User: How does a binder grip a helical surface where greasy patches lie among charged and polar side chains? The target is a pentatricopeptide repeat-containing protein from Rotaria magnacalcarata, and the binder is a 63-residue minibinder.

Target: MSDINGLIDCLFFCLRKGKCGSIENAKNVFNLVVDRDTITYNAMINSFALNGMGTQAVELYREMPNNLRDHISQICVLNACSHAGLLHEARTIFNEISLKTESIITTMVDCLSRLFMFDEAQKLIEDYEKTNTPSIVMYS

Starting binder: VLNSAGLLRDLKPLIRVARALPPDEAAALQAEFAELSDERFDVSEIVYEQYRERRRRRRRRRR

The two are predicted to dock like this:
């Protein structure tokens, strides 16, 4: 098992240790994976996010082949922007997403709220609620 | 565990209040947003579950 699973296990070990571990070890493991897949990219993007390296997370997302990007890739990069204060990048990436799932909306609302963009966050919630059923509306 | 609907519902009233506050008081509420979001929206767990699911699929195909 010198294959992709063994390297991904090493990457997830580094990811779970990312805040107190070595981002350099995670990067080294990522570079050793020859045939990187969606999960390999997502794990590395999230490792950058956990280490406050939002610019590197966005760069990796942009280098990622488009056919490998999935909704989890989108969550990972938006979360990285959120924690790093990259509002412009977050807006750009969010606008590129064609299917805005509830998880994507929530991630963007979190980002806008962390960055004091409360009017924009409120608008986003309101727009989302107009296109979805009112099963969750419990005001107090 | 991912609970995006619950987080969104809980953030909504806080955002409404924060919009009406002076910047220093809004900053205190922003700190509450961050704590609530960090507690309820675990992206690392999402990525880890994606990996586990792929491993389950590969094990089935090899058998």
């Amino acid at each position: 098992m010198s294959d992709i699973n063994g390297l991904i296990d090493c990457l997830f070990f580094c990811l779970r240790k990312g805040k107190c571990g070595s981002i350099e070890n995670a990067k080294n493991v990522f570079n050793l994976v020859v045939d990187r897949d969606t999960i390999t990219y997502n794990a590395m993007i999230n490792s950058f996010a956990l280490n406050g390296m939002g610019t590197q997370a966005v760069e990796l997302y942009r280098e990622m082949p488009n056919n490998l990007r999935d909704h989890i890739s989108q969550i990972c990069v938006l979360n990285a922007c959120s924690h790093a204060g990259l509002l412009h990048e977050a807006r750009t990436i969010f606008n590129e997403i064609s299917l805005k799932t509830e998880s994507i909306i929530t991630t963007m609302v979190d980002c806008l709220s962390r960055l004091f963009m409360f009017d924009e966050a409120q608008k986003l919630i309101e727009d989302y609620e107009k296109t979805n059923t009112p099963s969750i509306v419990m005001y107090s | 565990v991912l609970n995006s609907a619950g987080l969104l519902r809980d953030l909504k009233p806080l955002i409404r209040v924060a919009r009406a506050l002076p910047p220093d008081e809004a900053a205190a509420l922003q700190a509450e947003f961050a704590e609530l979001s960090d507690e309820r929206f675990d992206v690392s767990e999402i990525v880890y579950e994606q990996y586990r699911e792929r491993r389950r699929r590969r094990r089935r195909r090899r058998r």

Expert: It has to cover the nonpolar patches while leaving polar groups either a partner or access to water. Every structure and outcome here is computed rather than measured, with effects judged by comparing predicted interfaces.

User: Is there any binding benefit from mutating the binder's Ser44 to Thr?

Expert: No predicted benefit, and no harm. Both residues offer a hydroxyl from helix 3 to target Asn46. Threonine also touches target Arg16, to no clear effect, so the starting design remains the incumbent, the best so far.

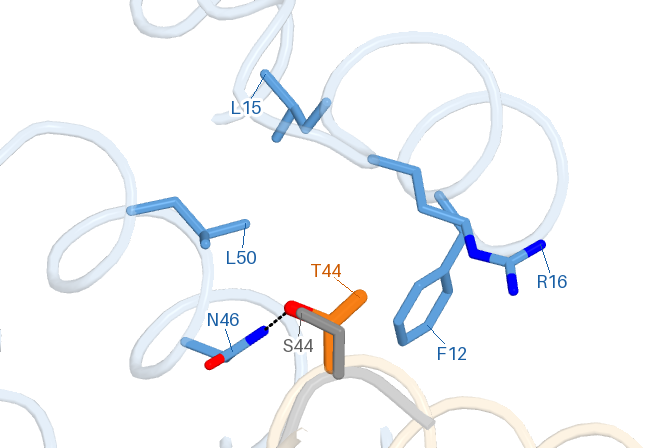
Ser44 to Thr, with the old side chain gray, the new one orange, and target residues including Arg16 and Asn46 blue. The close-ups each come from a single predicted structure, whose polar contacts are dashed; the text counts only contacts that most of the models share.

User: Pick the word for the Ser37 to Phe variant's binding: stronger or weaker?

Expert: Stronger, as modelled. This helix 2 position trades a hydrogen bond to target Asp110 for packing against target Thr106, Thr107 and Asp110. Even polar residues offer carbon surface, and covering it probably outweighs the lost bond. This variant becomes the incumbent.

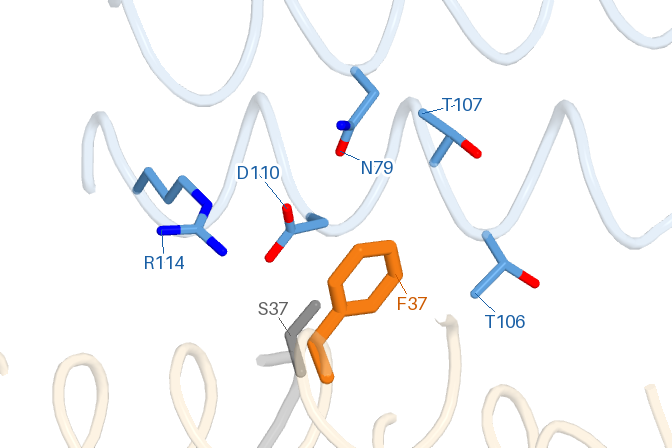
Ser37 to Phe, with target Thr106, Thr107 and Asp110.

User: Is the Asp38 to Glu variant worse at binding than the incumbent?

Expert: No, it is predicted to be equivalent. Either acid reaches from helix 2 to hydrogen-bond with target His83 and pair with target Arg114. Asp38 stays.

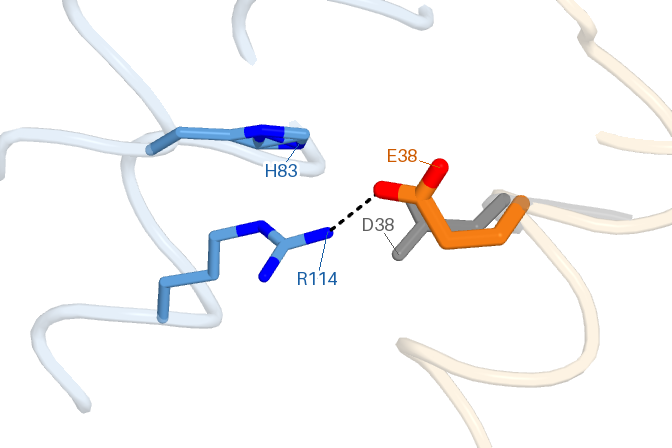
Asp38 to Glu, with target His83 and Arg114.

User: What do Asp42 to Trp and Val43 to Asn together do to binding?

Expert: They greatly weaken predicted binding and are dropped. Loop residue 42, previously without a steady partner, now lies against target Asn46, Ala49, Leu50 and Asn79. In helix 3, however, Asn43 loses valine's hold on target Ile75, Cys76 and Asn79. Losing that largely nonpolar fit may be the cost, though neither mutation is tested alone.

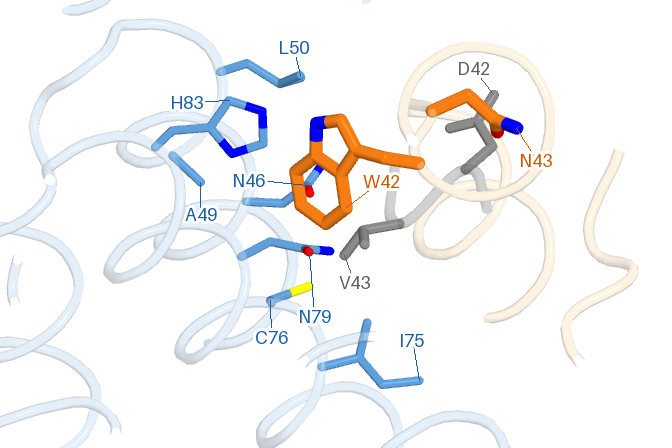
Asp42 to Trp and Val43 to Asn, with target Leu50, Ile75, Cys76 and Asn79.

User: Does binding gain anything from Arg19 to Lys?

Expert: No gain or loss is expected. Lysine keeps this helix 1 position's salt bridge to target Asp119, hydrogen bond to Gln122 and contact with Phe118, so either long cation seems to serve. Arg19 is retained.

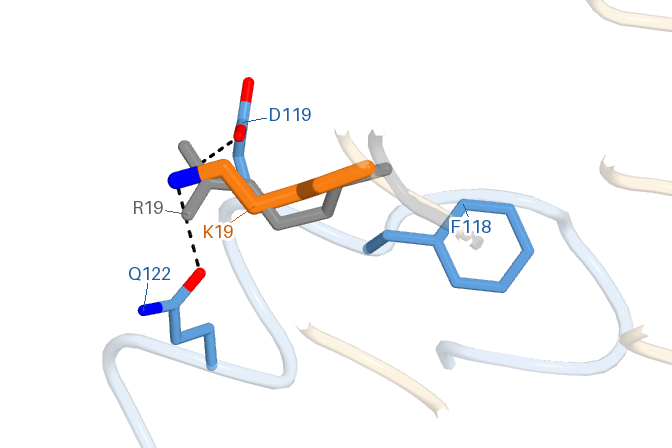
Arg19 to Lys, with target Phe118, Asp119 and Gln122.

User: Stronger or weaker with Phe41 to Trp?

Expert: Weaker, by prediction. This loop phenylalanine rests on target Ile75 and Ser103. Tryptophan keeps Ser103 but leaves Ile75, touching target Thr106 and hydrogen-bonding to Thr107, while binder Leu7 and Leu8 lose some packing. The larger ring may disturb the surrounding fit, and it is not kept.

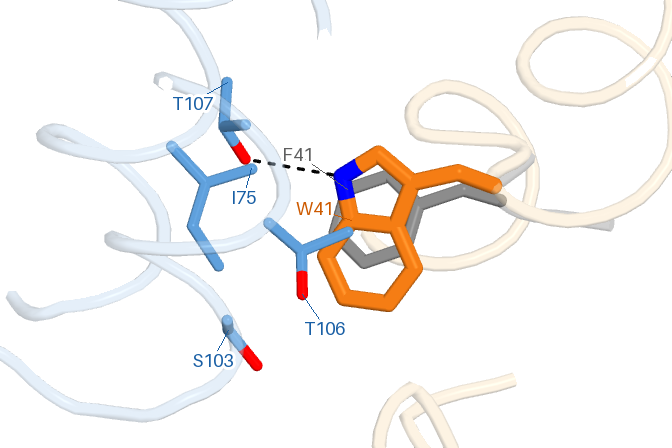
Phe41 to Trp, with target Ile75, Ser103, Thr106 and Thr107.

User: Does the variant with Arg9 to Glu and Ala18 to Arg bind worse than the incumbent?

Expert: Yes, its computed binding is worse. Both sit in helix 1, where position 9 has no steady target contact either way. Arg18 loses alanine's contact with target Phe118, and binder Arg19 loses both that ring and its salt bridge to target Asp119. Position 18 may need to be small, but the paired mutations leave that uncertain. Neither is kept.

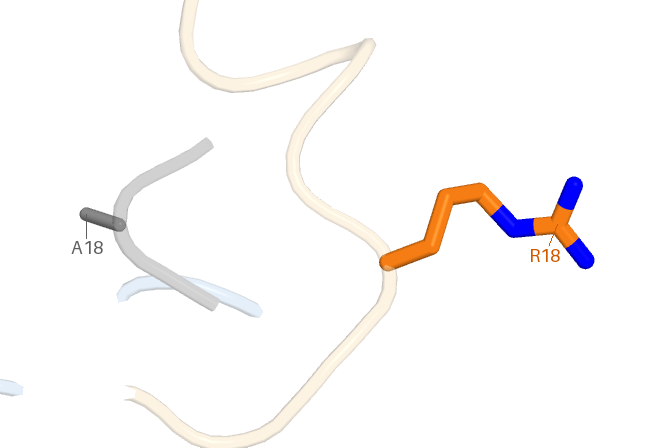
Ala18 to Arg, with the old binder laid onto the new pose and no target residue close enough to draw.

User: How does binding respond to Arg16 to Lys plus Phe37 to Asp?

Expert: It weakens in the prediction, so the incumbent stands. Position 16 in helix 1 only grazes target Gln122 with either residue. Asp37 gains a salt bridge to target Arg114, but gives up the ring's packing on both threonines and puts a negative charge beside target Asp110. That makes it the likelier cause.

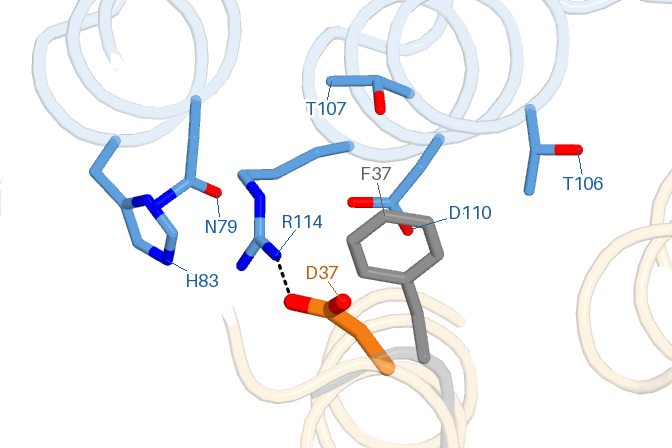
Phe37 to Asp, with target Thr106, Thr107, Asp110 and Arg114.

User: Any benefit from Arg56 to Gln?

Expert: Neither benefit nor harm is predicted. This helix 3 position has no lasting contact with the target before or after, and Arg56 stays.

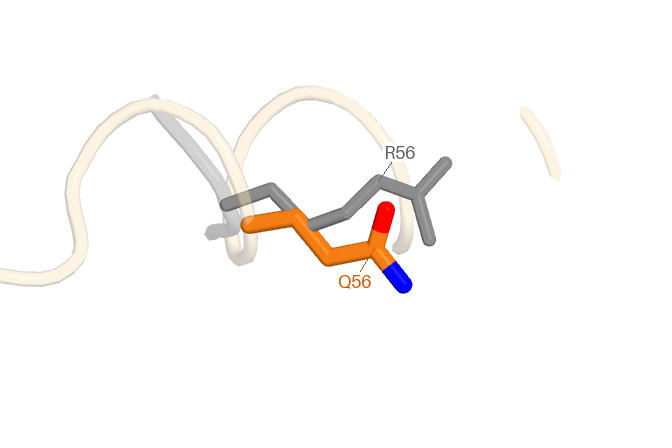
Arg56 to Gln, with no target residue near enough to show.

User: Is binding stronger or weaker with Ser44 to Thr, now that Phe37 is present?

Expert: Neither; it is modelled as about equal. The hydrogen bond to target Asn46 persists, and threonine this time touches target Leu15. The extra methyl again seems to add little, so serine remains.

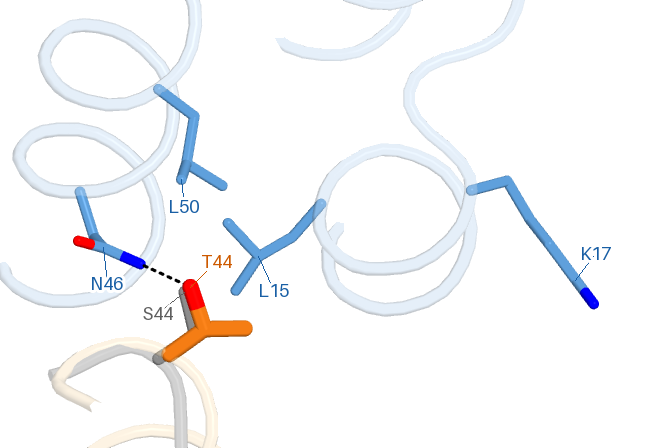
Ser44 to Thr, with target Leu15 and Asn46.

User: Is the variant combining Phe37 to Ser and Gln50 to Glu a worse binder than the incumbent?

Expert: Yes, far worse in the prediction. Ser37 recovers its hydrogen bond to target Asp110 but surrenders the ring's packing. In helix 3, Glu50 keeps glutamine's contacts with target Ile39, Ile72 and Asn42, yet faces target Asp70 with a like charge in place of a hydrogen bond. The reversal at 37 undoes an earlier gain, and repulsion probably adds to the loss. Both are discarded.

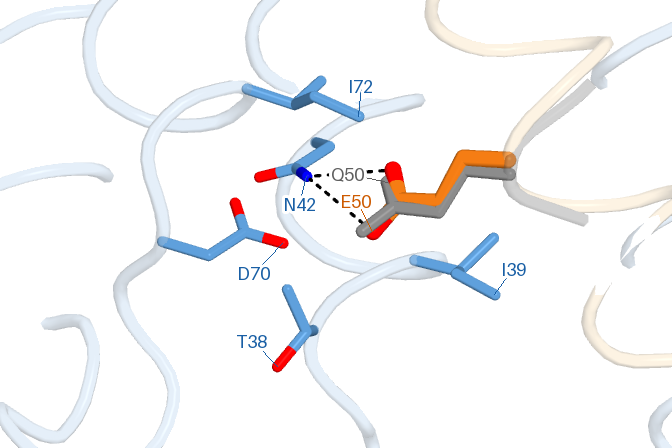
Gln50 to Glu, with target Ile39, Asn42, Asp70 and Ile72.

User: What do Leu8 to His and Tyr51 to Val do to binding?

Expert: They are expected to weaken it. Leu8 in helix 1 nestles among target Ile105, Thr106, Val109, Ile125 and Tyr128; the more polar histidine keeps only the last two and bonds to target Glu102. In helix 3, Val51 touches target Phe13 but loses tyrosine's packing on Ile8 and Phe12 and its hydrogen bonds to Asp9 and the Asn5 backbone. Either mutation could be responsible, and neither carries forward.

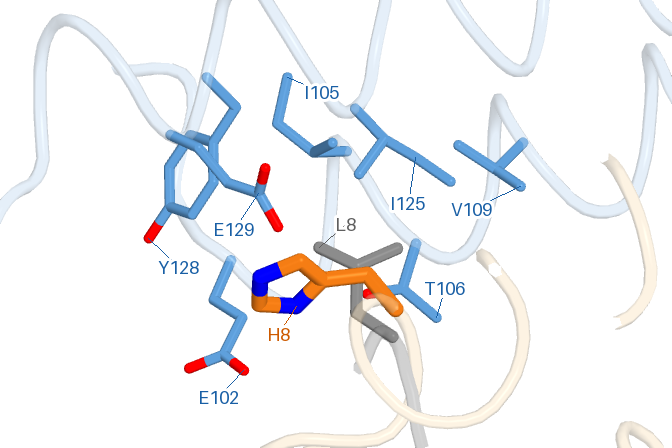
Leu8 to His, with target Glu102, Ile105, Val109, Ile125 and Tyr128.

User: Does Phe41 to Thr offer any binding benefit?

Expert: None; it is a predicted liability. Threonine loses the ring's contacts with target Ile75 and Ser103 and finds no replacement, presumably because it is too short to reach from the loop. The incumbent is unchanged.

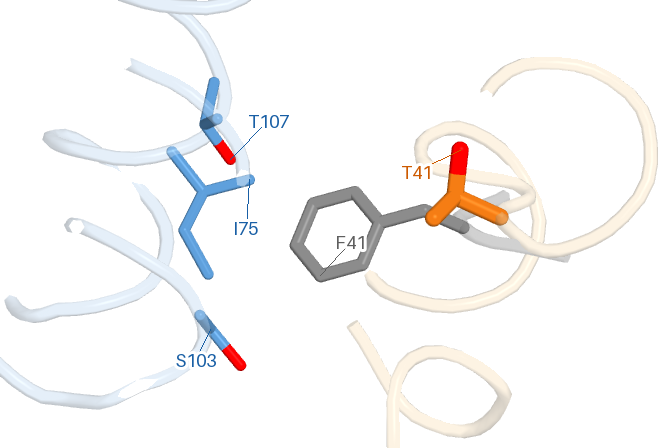
Phe41 to Thr, with target Ile75, Ser103 and Thr107.

User: Which word fits Glu45 to Tyr with Gln50 to Thr: stronger or weaker?

Expert: Weaker, as computed. In helix 3, Tyr45 forfeits glutamate's salt bridge to target Arg16. Thr50 only brushes target Ile39 and Ile72 and loses the hydrogen bonds to Asn42 and Asp70. Both losses plausibly matter, and the pair is dropped.

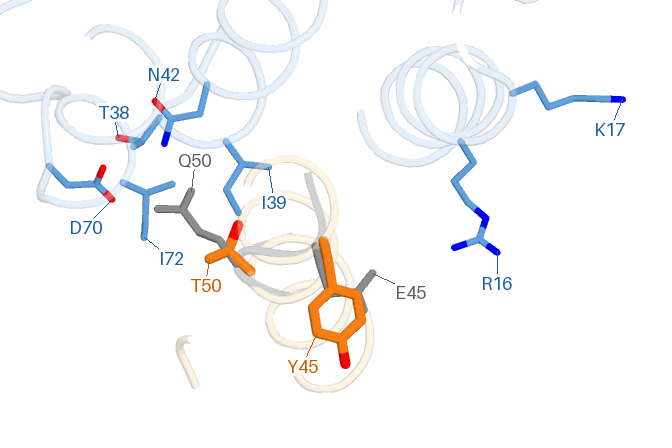
Glu45 to Tyr and Gln50 to Thr, with target Arg16, Ile39, Asn42, Asp70 and Ile72.

User: Is the variant with Phe41 to Met and Arg58 to Ala worse at binding than the incumbent?

Expert: No, it is predicted to be better, and becomes the incumbent. Met41 keeps target Ser103 but loses Ile75, while Ala58 in helix 3 gives up glancing contacts with target Asn5 and Asp37. These local contacts don't explain the gain. Elsewhere, binder Ile15 and Phe33 pick up target Val109 as binder Leu8 releases it, so the interface may settle differently. Neither mutation can be credited alone.

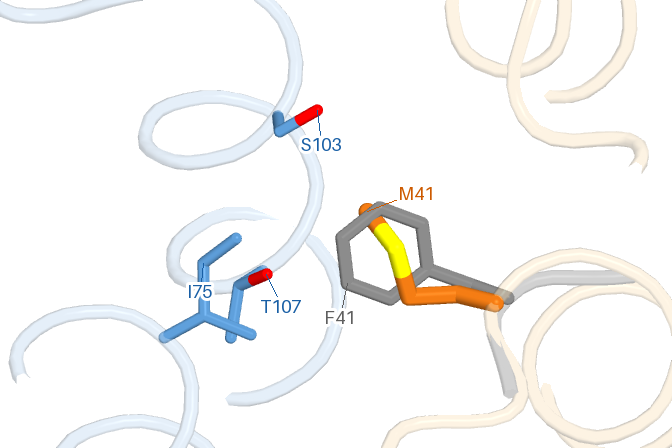
Phe41 to Met, with target Ile75, Ser103 and Thr107.

User: What does Gln30 to Ile do to binding?

Expert: It weakens modelled binding. From helix 2, glutamine lies against target Ser113, Arg114, Phe116 and Phe118. Isoleucine loses Phe116, and binder Ile15 and Arg19 shed some packing, although Leu8 regains some. A shorter, branched side chain seems to fit less well despite being greasier, so Gln30 stays.

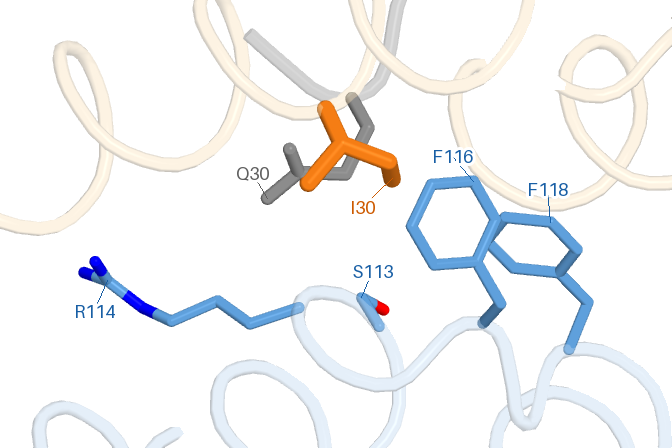
Gln30 to Ile, with target Ser113, Arg114, Phe116 and Phe118.

User: Which design comes out best overall?

Expert: The one carrying Ser37 to Phe, Phe41 to Met and Arg58 to Ala. It is predicted to bind far better than the start, with a confidently modelled interface.

Final binder: VLNSAGLLRDLKPLIRVARALPPDEAAALQAEFAELFDERMDVSEIVYEQYRERRRRARRRRR

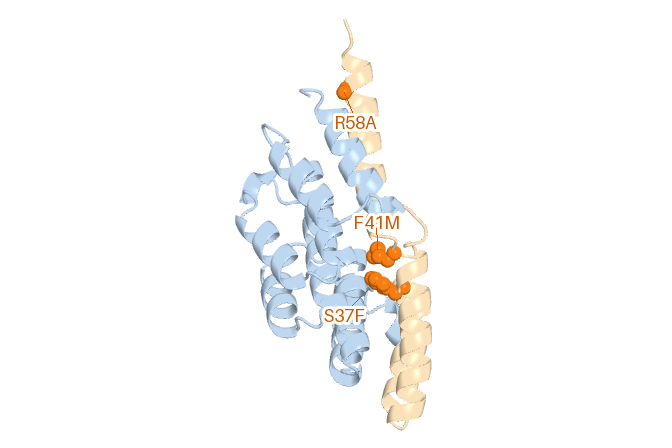
The final complex, with the target pale blue, the binder pale orange and the side chains that differ from the start as orange spheres.

User: What does this target want from a binder?

Expert: The predictions favor an aromatic ring at binder position 37, over target Thr106 and Thr107. At 41 they favor a medium-sized nonpolar side chain: Phe beats Trp and Thr, and Met does well alongside Ala58. At 30 they prefer glutamine to isoleucine.

Less certainly, because the evidence comes from paired mutations, they favor nonpolar Leu8 and Val43, small Ala18, aromatic Tyr51 and a neutral hydrogen-bonding amide at 50. Conservative swaps are tolerated for the cation at 19, the acid at 38 and the hydroxyl at 44.

They disfavor shortening side chains that carry the packing, making nonpolar anchors polar, and placing acids at binder positions 37 and 50, beside target Asp110 and Asp70.